# Substitutions in a minibinder against a Dabb family protein

The target is a Dabb family protein from Opitutae.

Target sequence: MFVHTVLFHLKKDLPNDAIYEFESALNSLKAITVSRSTYIGTVAETKDRPVVRSDYTYNLTILFDDIEGHNQYQVDPLHKAFVAQCSKYWTHIEIIDSD

Starting binder sequence: GVAIFRYQANDAEALERVAEEARRRLGENILYLNVYTANSPKSLAAKLLKPNDAPVFIQVYLAAADEAERELERLFEEAVRRYGATQVDRRRTQ

Co-folded model of the target and the binder:
């Protein structure tokens, strides 16, 4: 099992249309067949604690069978299209990879 | 590569009909297709922004091929004429 997590920090003043576009594009990554599971979420309302990361906009978490699946995902045409379409909408991303 | 088509309209049923037709004509070339609005119960964007009388959008990710892209362009040209749809994005990526 290889777990790939990306925290997207979107620009603060994006119009509603850009946010809708981003979410639709993010969901298109679910069509990448090498992944076992894909989960997309926004910050959950939980008790405010210093250890909780709540400053991001979207969480993308993908499960692969192994690192080879992750490497194939990184070069998938849909992944390339997502980056081309959406990279202008974020200030930065943070990546957490585990196995 | 991937061709990306994004259109908006004010009539959700119209865009769902366009989506159904696109899947029927181009299903083997469509990598992903979604019709959406901020008011959708499944939209995470609703948590980020207030819902409004926003237009409905359709977004299609097509395996890049000249004939398939021309076919989808013809379908969307009809949507423009019939439903007042507006092209928001059209691009091809490597």
């Amino acid at each position: 099992m290889f777990v790939h997590t990306v925290l997207f920090h979107l620009k603060k003043d994006l119009p509603n249309d850009a946010i809708y576009e981003f979410e639709s594009a993010l969901n298109s990554l679910k069509a990448i067949t090498v992944s076992r599971s894909t989960y997309i979420g926004t910050v959950a309302e939980t008790k405010d604690r210093p250890v909780v990361r709540s400053d991001y906009t979207y969480n993308l978490t993908i499960l692969f069978d192994d690192i080879e699946g992750h490497n194939q995902y990184q070069v998938d045409p849909l992944h390339k299209a997502f980056v081309a379409q959406c990279s202008k909408y974020w200030t930065h991303i943070e990546i957490i990879d585990s196995d | 590569g991937v061709a990306i088509f994004r259109y908006q309209a004010n009539d959700a049923e119209a865009l769902e009909r366009v989506a159904e037709e696109a899947r029927r004509r181009l299903g083997e070339n469509i990598l992903y297709l979604n019709v959406y609005t901020a008011n959708s119960p499944k939209s995470l964007a609703a948590k980020l922004l207030k819902p409004n009388d926003a237009p409905v959008f359709i977004q299609v990710y097509l395996a890049a091929a000249d004939e398939a892209e021309r076919e989808l362009e013809r379908l969307f040209e009809e949507a423009v004429r019939r439903y007042g749809a507006t092209q928001v994005d059209r691009r091809r990526t490597q």

Every structure and binding effect described here is computed rather than measured.

1. When Y32L/N52R/Q59R is introduced into the starting binder, predicted binding is greatly weakened. Beforehand, binder Y32 rests on target N27, S28 and A31, binder Q59 hydrogen-bonds to target S24, and binder N52 only grazes the surface. The variant has no reliable placement, so we cannot read its new contacts. Losing an aromatic ring or crowding a charge into the interface could each be costly. The starting design remains the running best.

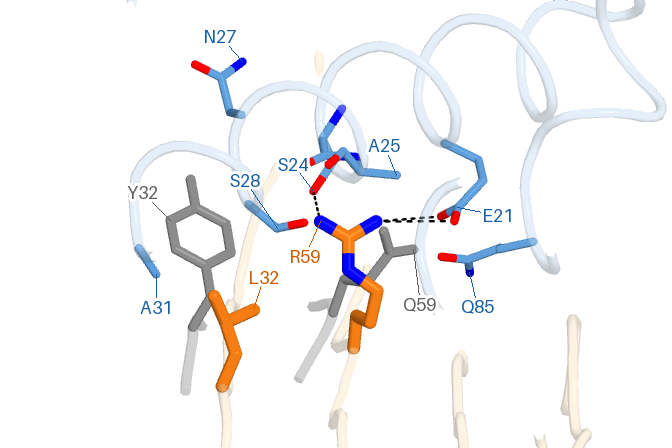
Binder substitutions Q59R/Y32L, with old side chains in gray, new ones in orange, and target residues including S24, N27, S28 and A31 in blue. The close-ups each come from a single predicted structure, whose polar contacts are dashed; some don't hold up in repeat predictions, and the text doesn't count them.

2. In our computational screen, V2I/L44K/K47Y is predicted to weaken binding sharply. On binder helix 2, L44 lies against target E23, I40, G41 and Y58, whereas lysine keeps only E23. Binder K47 hydrogen-bonds to target T42 and the V43 backbone, whereas tyrosine merely brushes T42. Isoleucine at binder position 2 also loses target L78. A loosened helix 2 is a plausible cause, though we cannot separate the substitutions.

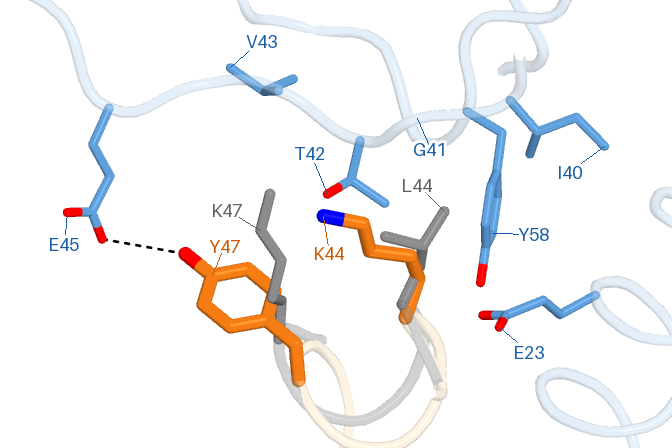
Binder substitutions L44K/K47Y, with target E23, I40, G41, T42, V43 and Y58.

3. All told, the L44E/A45V/Y61D variant is expected to bind more weakly. Binder E44 replaces leucine's packing with a negative charge beside target E23, also negative, and binder V45 loses alanine's contact with target Y20. On strand 3, binder D61 hydrogen-bonds to target S24 but gives up tyrosine's contacts with S28, L78 and Q85. The whole binder shifts, perhaps through repulsion and lost packing together.

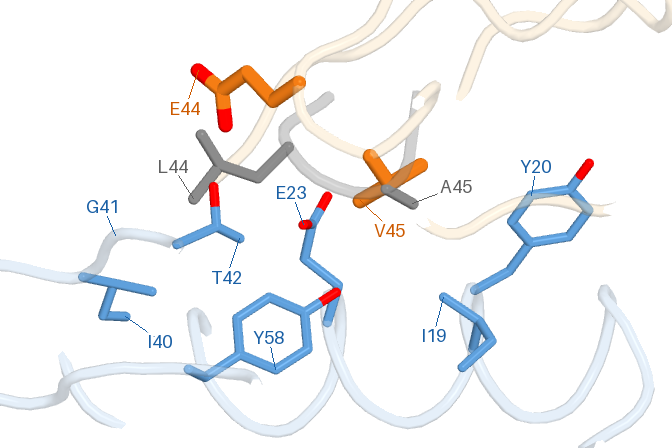
Binder substitutions L44E/A45V, with target Y20, E23, I40, G41 and Y58.

4. For A45L/L49Q, the model expects binding to fall. Leucine at binder position 45 keeps alanine's contacts with target Y20 and E23 and adds I19. But binder L49 sits against target N16 and I19, and glutamine finds no lasting partner in its place. The polar replacement is the likelier culprit, although extra bulk at 45 may contribute.

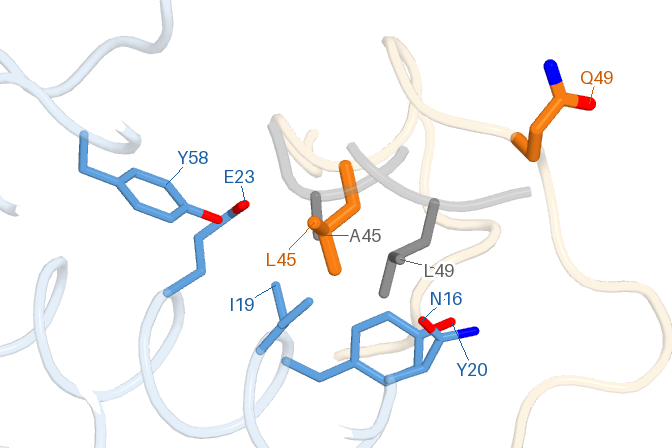
Binder substitutions A45L/L49Q, with target N16, I19, Y20 and E23.

5. Introducing L48P/Q59R/R91Q into the running best greatly weakens predicted binding. Originally, binder L48 meets target T42, T57 and Y58, binder Q59 bonds to target S24, and binder R91 leans on target Q85. Afterward, the model cannot settle on a bound arrangement. Proline may disrupt helix 2, and Q59R, shared with variant 1, is also suspect, but neither is tested alone.

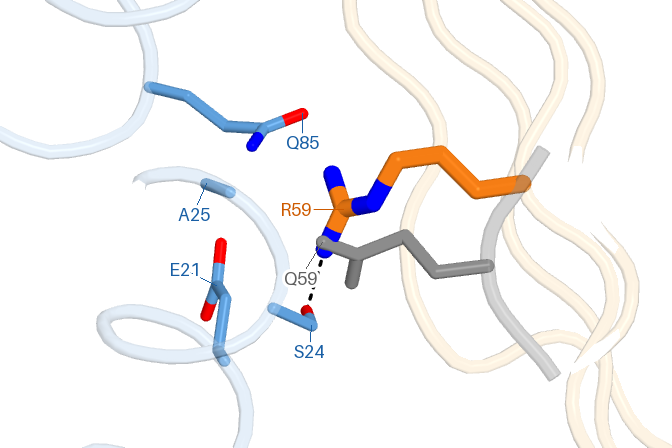
Binder substitution Q59R, with target E21, S24, A25 and Q85.

6. Y61P alone is predicted to weaken binding severely. Binder Y61 lies across target S28, L78 and Q85 and hydrogen-bonds to Q85, and with proline no trustworthy complex emerges. Proline lacks both the aromatic ring and the backbone hydrogen used in strand pairing, so the damage could involve the interface, the fold or both.

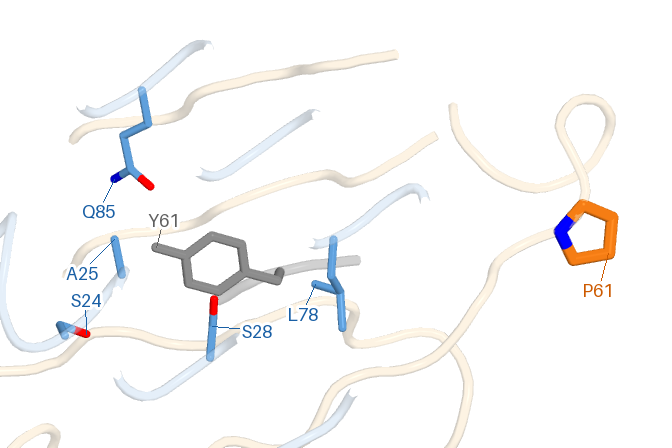
Binder substitution Y61P laid onto the earlier design's pose, with target S28, L78 and Q85.

7. The Y61Q variant is expected to bind far more weakly. Glutamine suits a strand better than proline and can hydrogen-bond, yet the binder's position again becomes uncertain. This suggests that the starting design depends on tyrosine's broad contact with target S28, L78 and Q85. That design is still the running best.

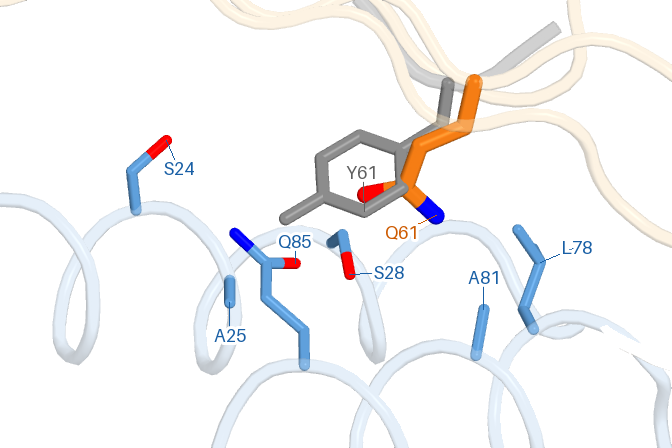
Binder substitution Y61Q, with target S28, L78, A81 and Q85.

8. For N29R/T93V, the model expects binding to rise. On strand 4, binder T93 touches target A81, while valine reaches both A81 and A84. Exchanging a hydroxyl for a methyl group suits this small nonpolar patch. Binder loop position 29 makes no persistent contact before or after, so valine is the more evident explanation, though it is not isolated. We carry both substitutions forward.

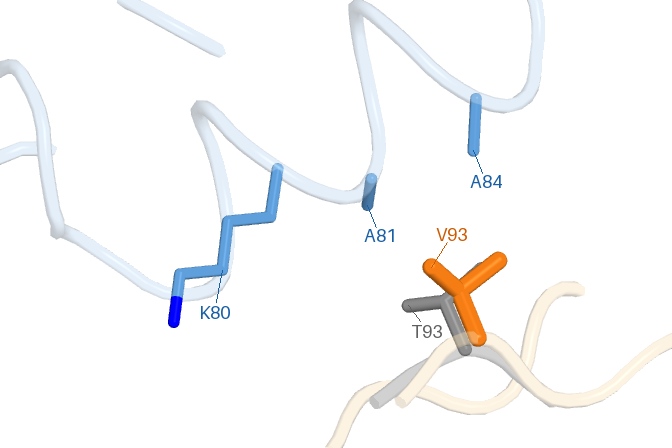
Binder substitution T93V, with target K80, A81 and A84.

9. When N34E/T37S/A85L enters the running best, predicted binding improves. On strand 2, binder N34 hardly reaches target S24, but the longer glutamate hydrogen-bonds to S24 and N27 and rests against N27. Binder positions 37 and 85 have no regular target partner in either form. Elsewhere, binder Y36 moves from target S24 to E23, and binder R6 loses its salt bridge to target D17. The new hydrogen bonds may outweigh that loss, but the credit belongs to the set, which becomes the running best.

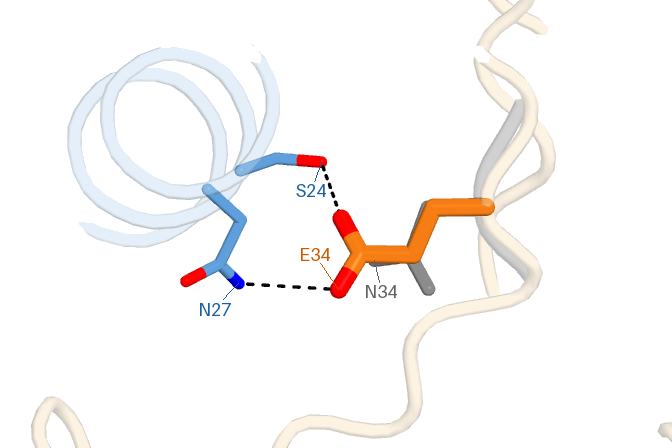
Binder substitution N34E, with target S24 and N27.

10. In this updated background, Y61Q is predicted to leave binding about the same. Glutamine keeps contact with target L78 and hydrogen-bonds to S28, while tyrosine's bond to target Q85 disappears. Compare variant 7, where the same substitution is very costly. The substitutions gained since then may steady the interface enough to make the ring dispensable. The running best keeps Y61.

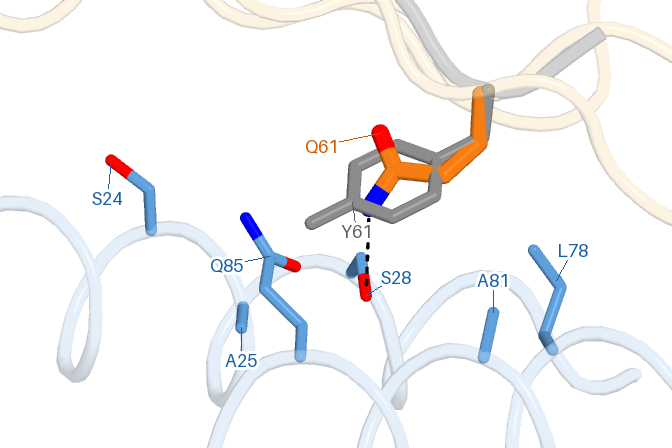
Binder substitution Y61Q, with target S24, S28, L78 and Q85.

11. The K47G variant is expected to bind much more weakly. Glycine loses lysine's hydrogen bond to target T42, and farther away, binder E34 lets go of target N27. Binder A46 picks up contact with target T42, apparently without compensating. This lone substitution shows that position 47 matters, but glycine also destabilizes helices, so the missing bond may be only part of the reason. We keep lysine.

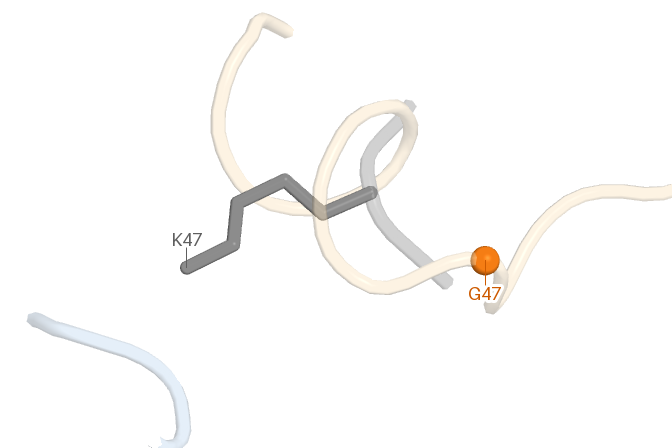
Binder substitution K47G, with the old binder laid onto the new pose and no target residue near enough to draw.

12. For Q59Y/Y61E/A65E, the model expects binding to fall steeply. In the running best, binder Q59 hydrogen-bonds to target S24 and Q85, binder Y61 covers target S28 and L78, and binder A65 has no stable partner. The new complex is too uncertain to interpret. Added bulk at 59, or a charge at 61 near the nonpolar target L78, could spoil the fit of strand 3.

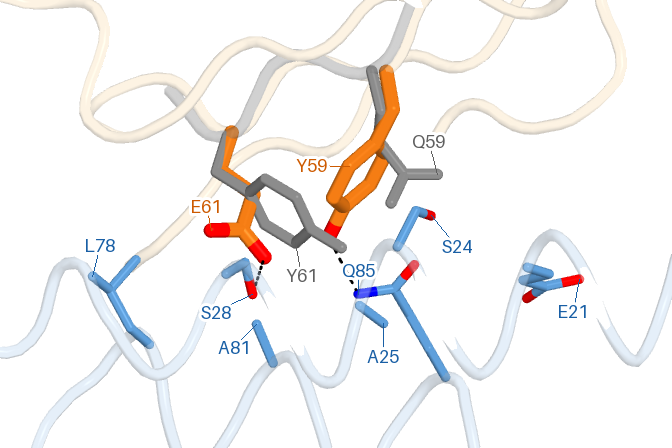
Binder substitutions Q59Y/Y61E, with target S24, S28, L78 and Q85.

13. With E34I/A38D/R91Y in the running best, predicted binding is greatly weakened. Binder I34 cannot make glutamate's hydrogen bonds to target S24 and N27. Binder D38 loses alanine's contact with target Y20, and binder Y91 stays on target Q85 but forfeits arginine's salt bridge to E21. Each substitution removes something, so the cost may be shared. We keep none of them.

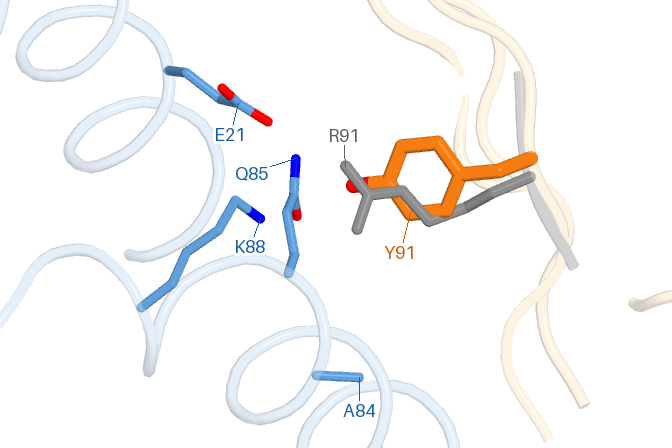
Binder substitution R91Y, with target E21, A84, Q85 and K88.

14. Our screen predicts that L31F/L49I leaves binding essentially unchanged. Binder F31 meets target L78 just as leucine does, and binder I49 preserves the contacts with target N16, I19 and Y20. Both sites seem to accept another hydrophobic shape, in contrast to the loss of contact with glutamine at 49. With no clear gain, the running best retains both leucines.

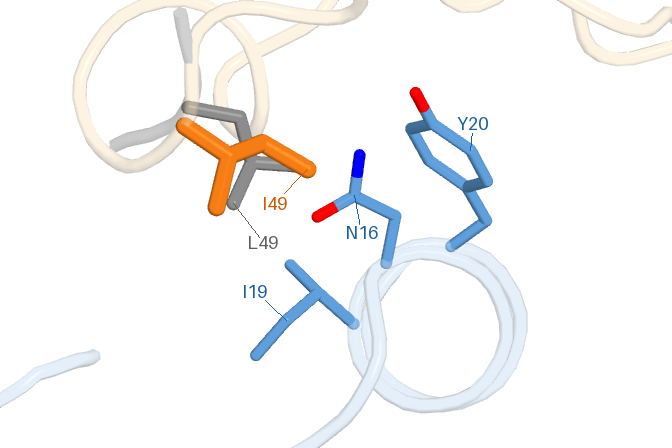
Binder substitution L49I, with target N16, I19 and Y20.

15. All told, the Q8R variant is expected to bind more strongly. On strand 1, binder Q8 has no consistent partner, whereas the longer, positive arginine forms a salt bridge with target D17, the acid that binder R6 releases in variant 9. Binder R6 also gains a hydrogen bond to target S24, while binder R91 loses its bridge to target E21. Here the gain belongs to a single substitution, probably through the new charge pair, and we carry it forward.

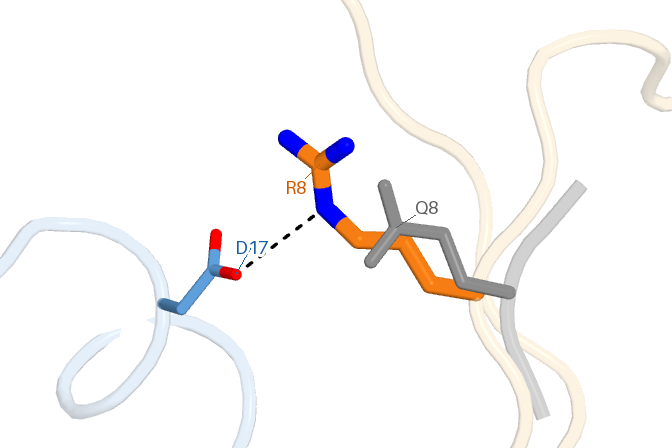
Binder substitution Q8R, with target D17.

16. For F57L/R91P, the model expects binding to fall sharply. Binder F57 lies against target D17 and Y20, but the smaller leucine only skims Y20. Proline at binder position 91 loses arginine's hydrogen bond to the target A84 backbone and may distort strand 4. Binder E34 also parts from target N27. Either substitution could be responsible, and neither is kept.

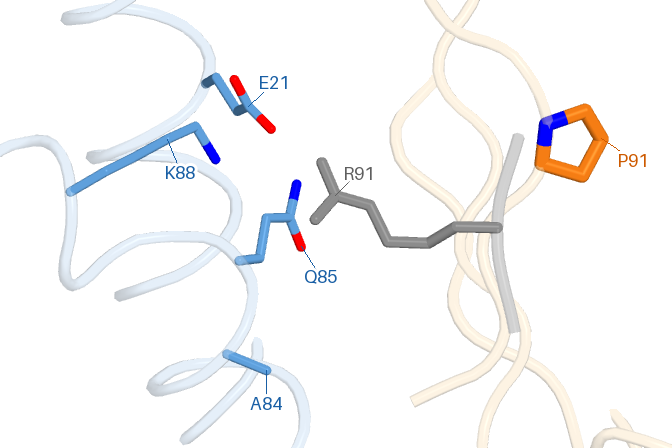
Binder substitution R91P, with target E21, A84, Q85 and K88.

The best design overall is variant 15, which carries Q8R/N29R/N34E/T37S/A85L/T93V. Its interface is modelled with confidence, and its predicted binding is far better than that of the starting design.

Final binder sequence: GVAIFRYRANDAEALERVAEEARRRLGERILYLEVYSANSPKSLAAKLLKPNDAPVFIQVYLAAADEAERELERLFEEAVRRYGLTQVDRRRVQ

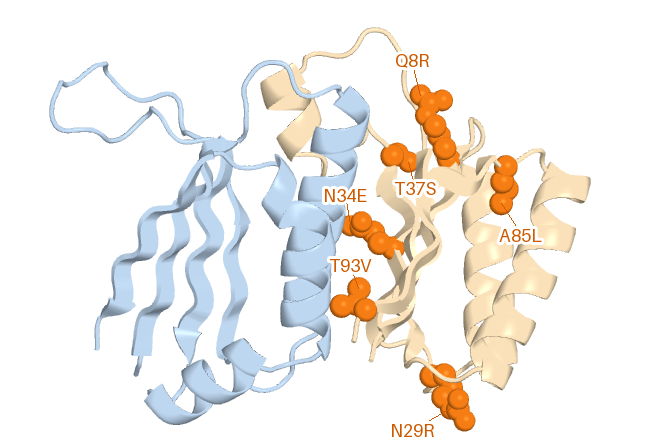
The whole final complex, with the target in pale blue, the binder in pale orange, and side chains that differ from the start as orange spheres.

So what does this target want from a binder? On binder helix 2, the predictions favor hydrophobic side chains at 44 and 48 against the target surface around Y58, and leucine or isoleucine at 49 against target I19 and Y20. They also favor keeping alanine at binder position 45, and lysine at 47 to bond with target T42. Binder A38 and the aromatic Y36 and F57 complete the packing around target Y20.

On the binder's sheet, the predictions favor arginine at 8 opposite target D17, glutamate at 34 reaching target S24 and N27, and valine at 93 on target A81 and A84, although only the arginine is tested alone. They also favor retaining a hydrophobic residue at binder position 31, tyrosine at 32 and glutamine at 59. Tyrosine is the safest choice at binder position 61, where glutamine is tolerated only in an improved background.

The predictions disfavor variants that put proline in the contacting strands or helix, glycine at 47, charges at 44 or 61, or bulky side chains at 59. Much of that evidence comes from combined substitutions, but the pattern favors preserving the nonpolar packing while adding polar side chains long enough to reach a partner.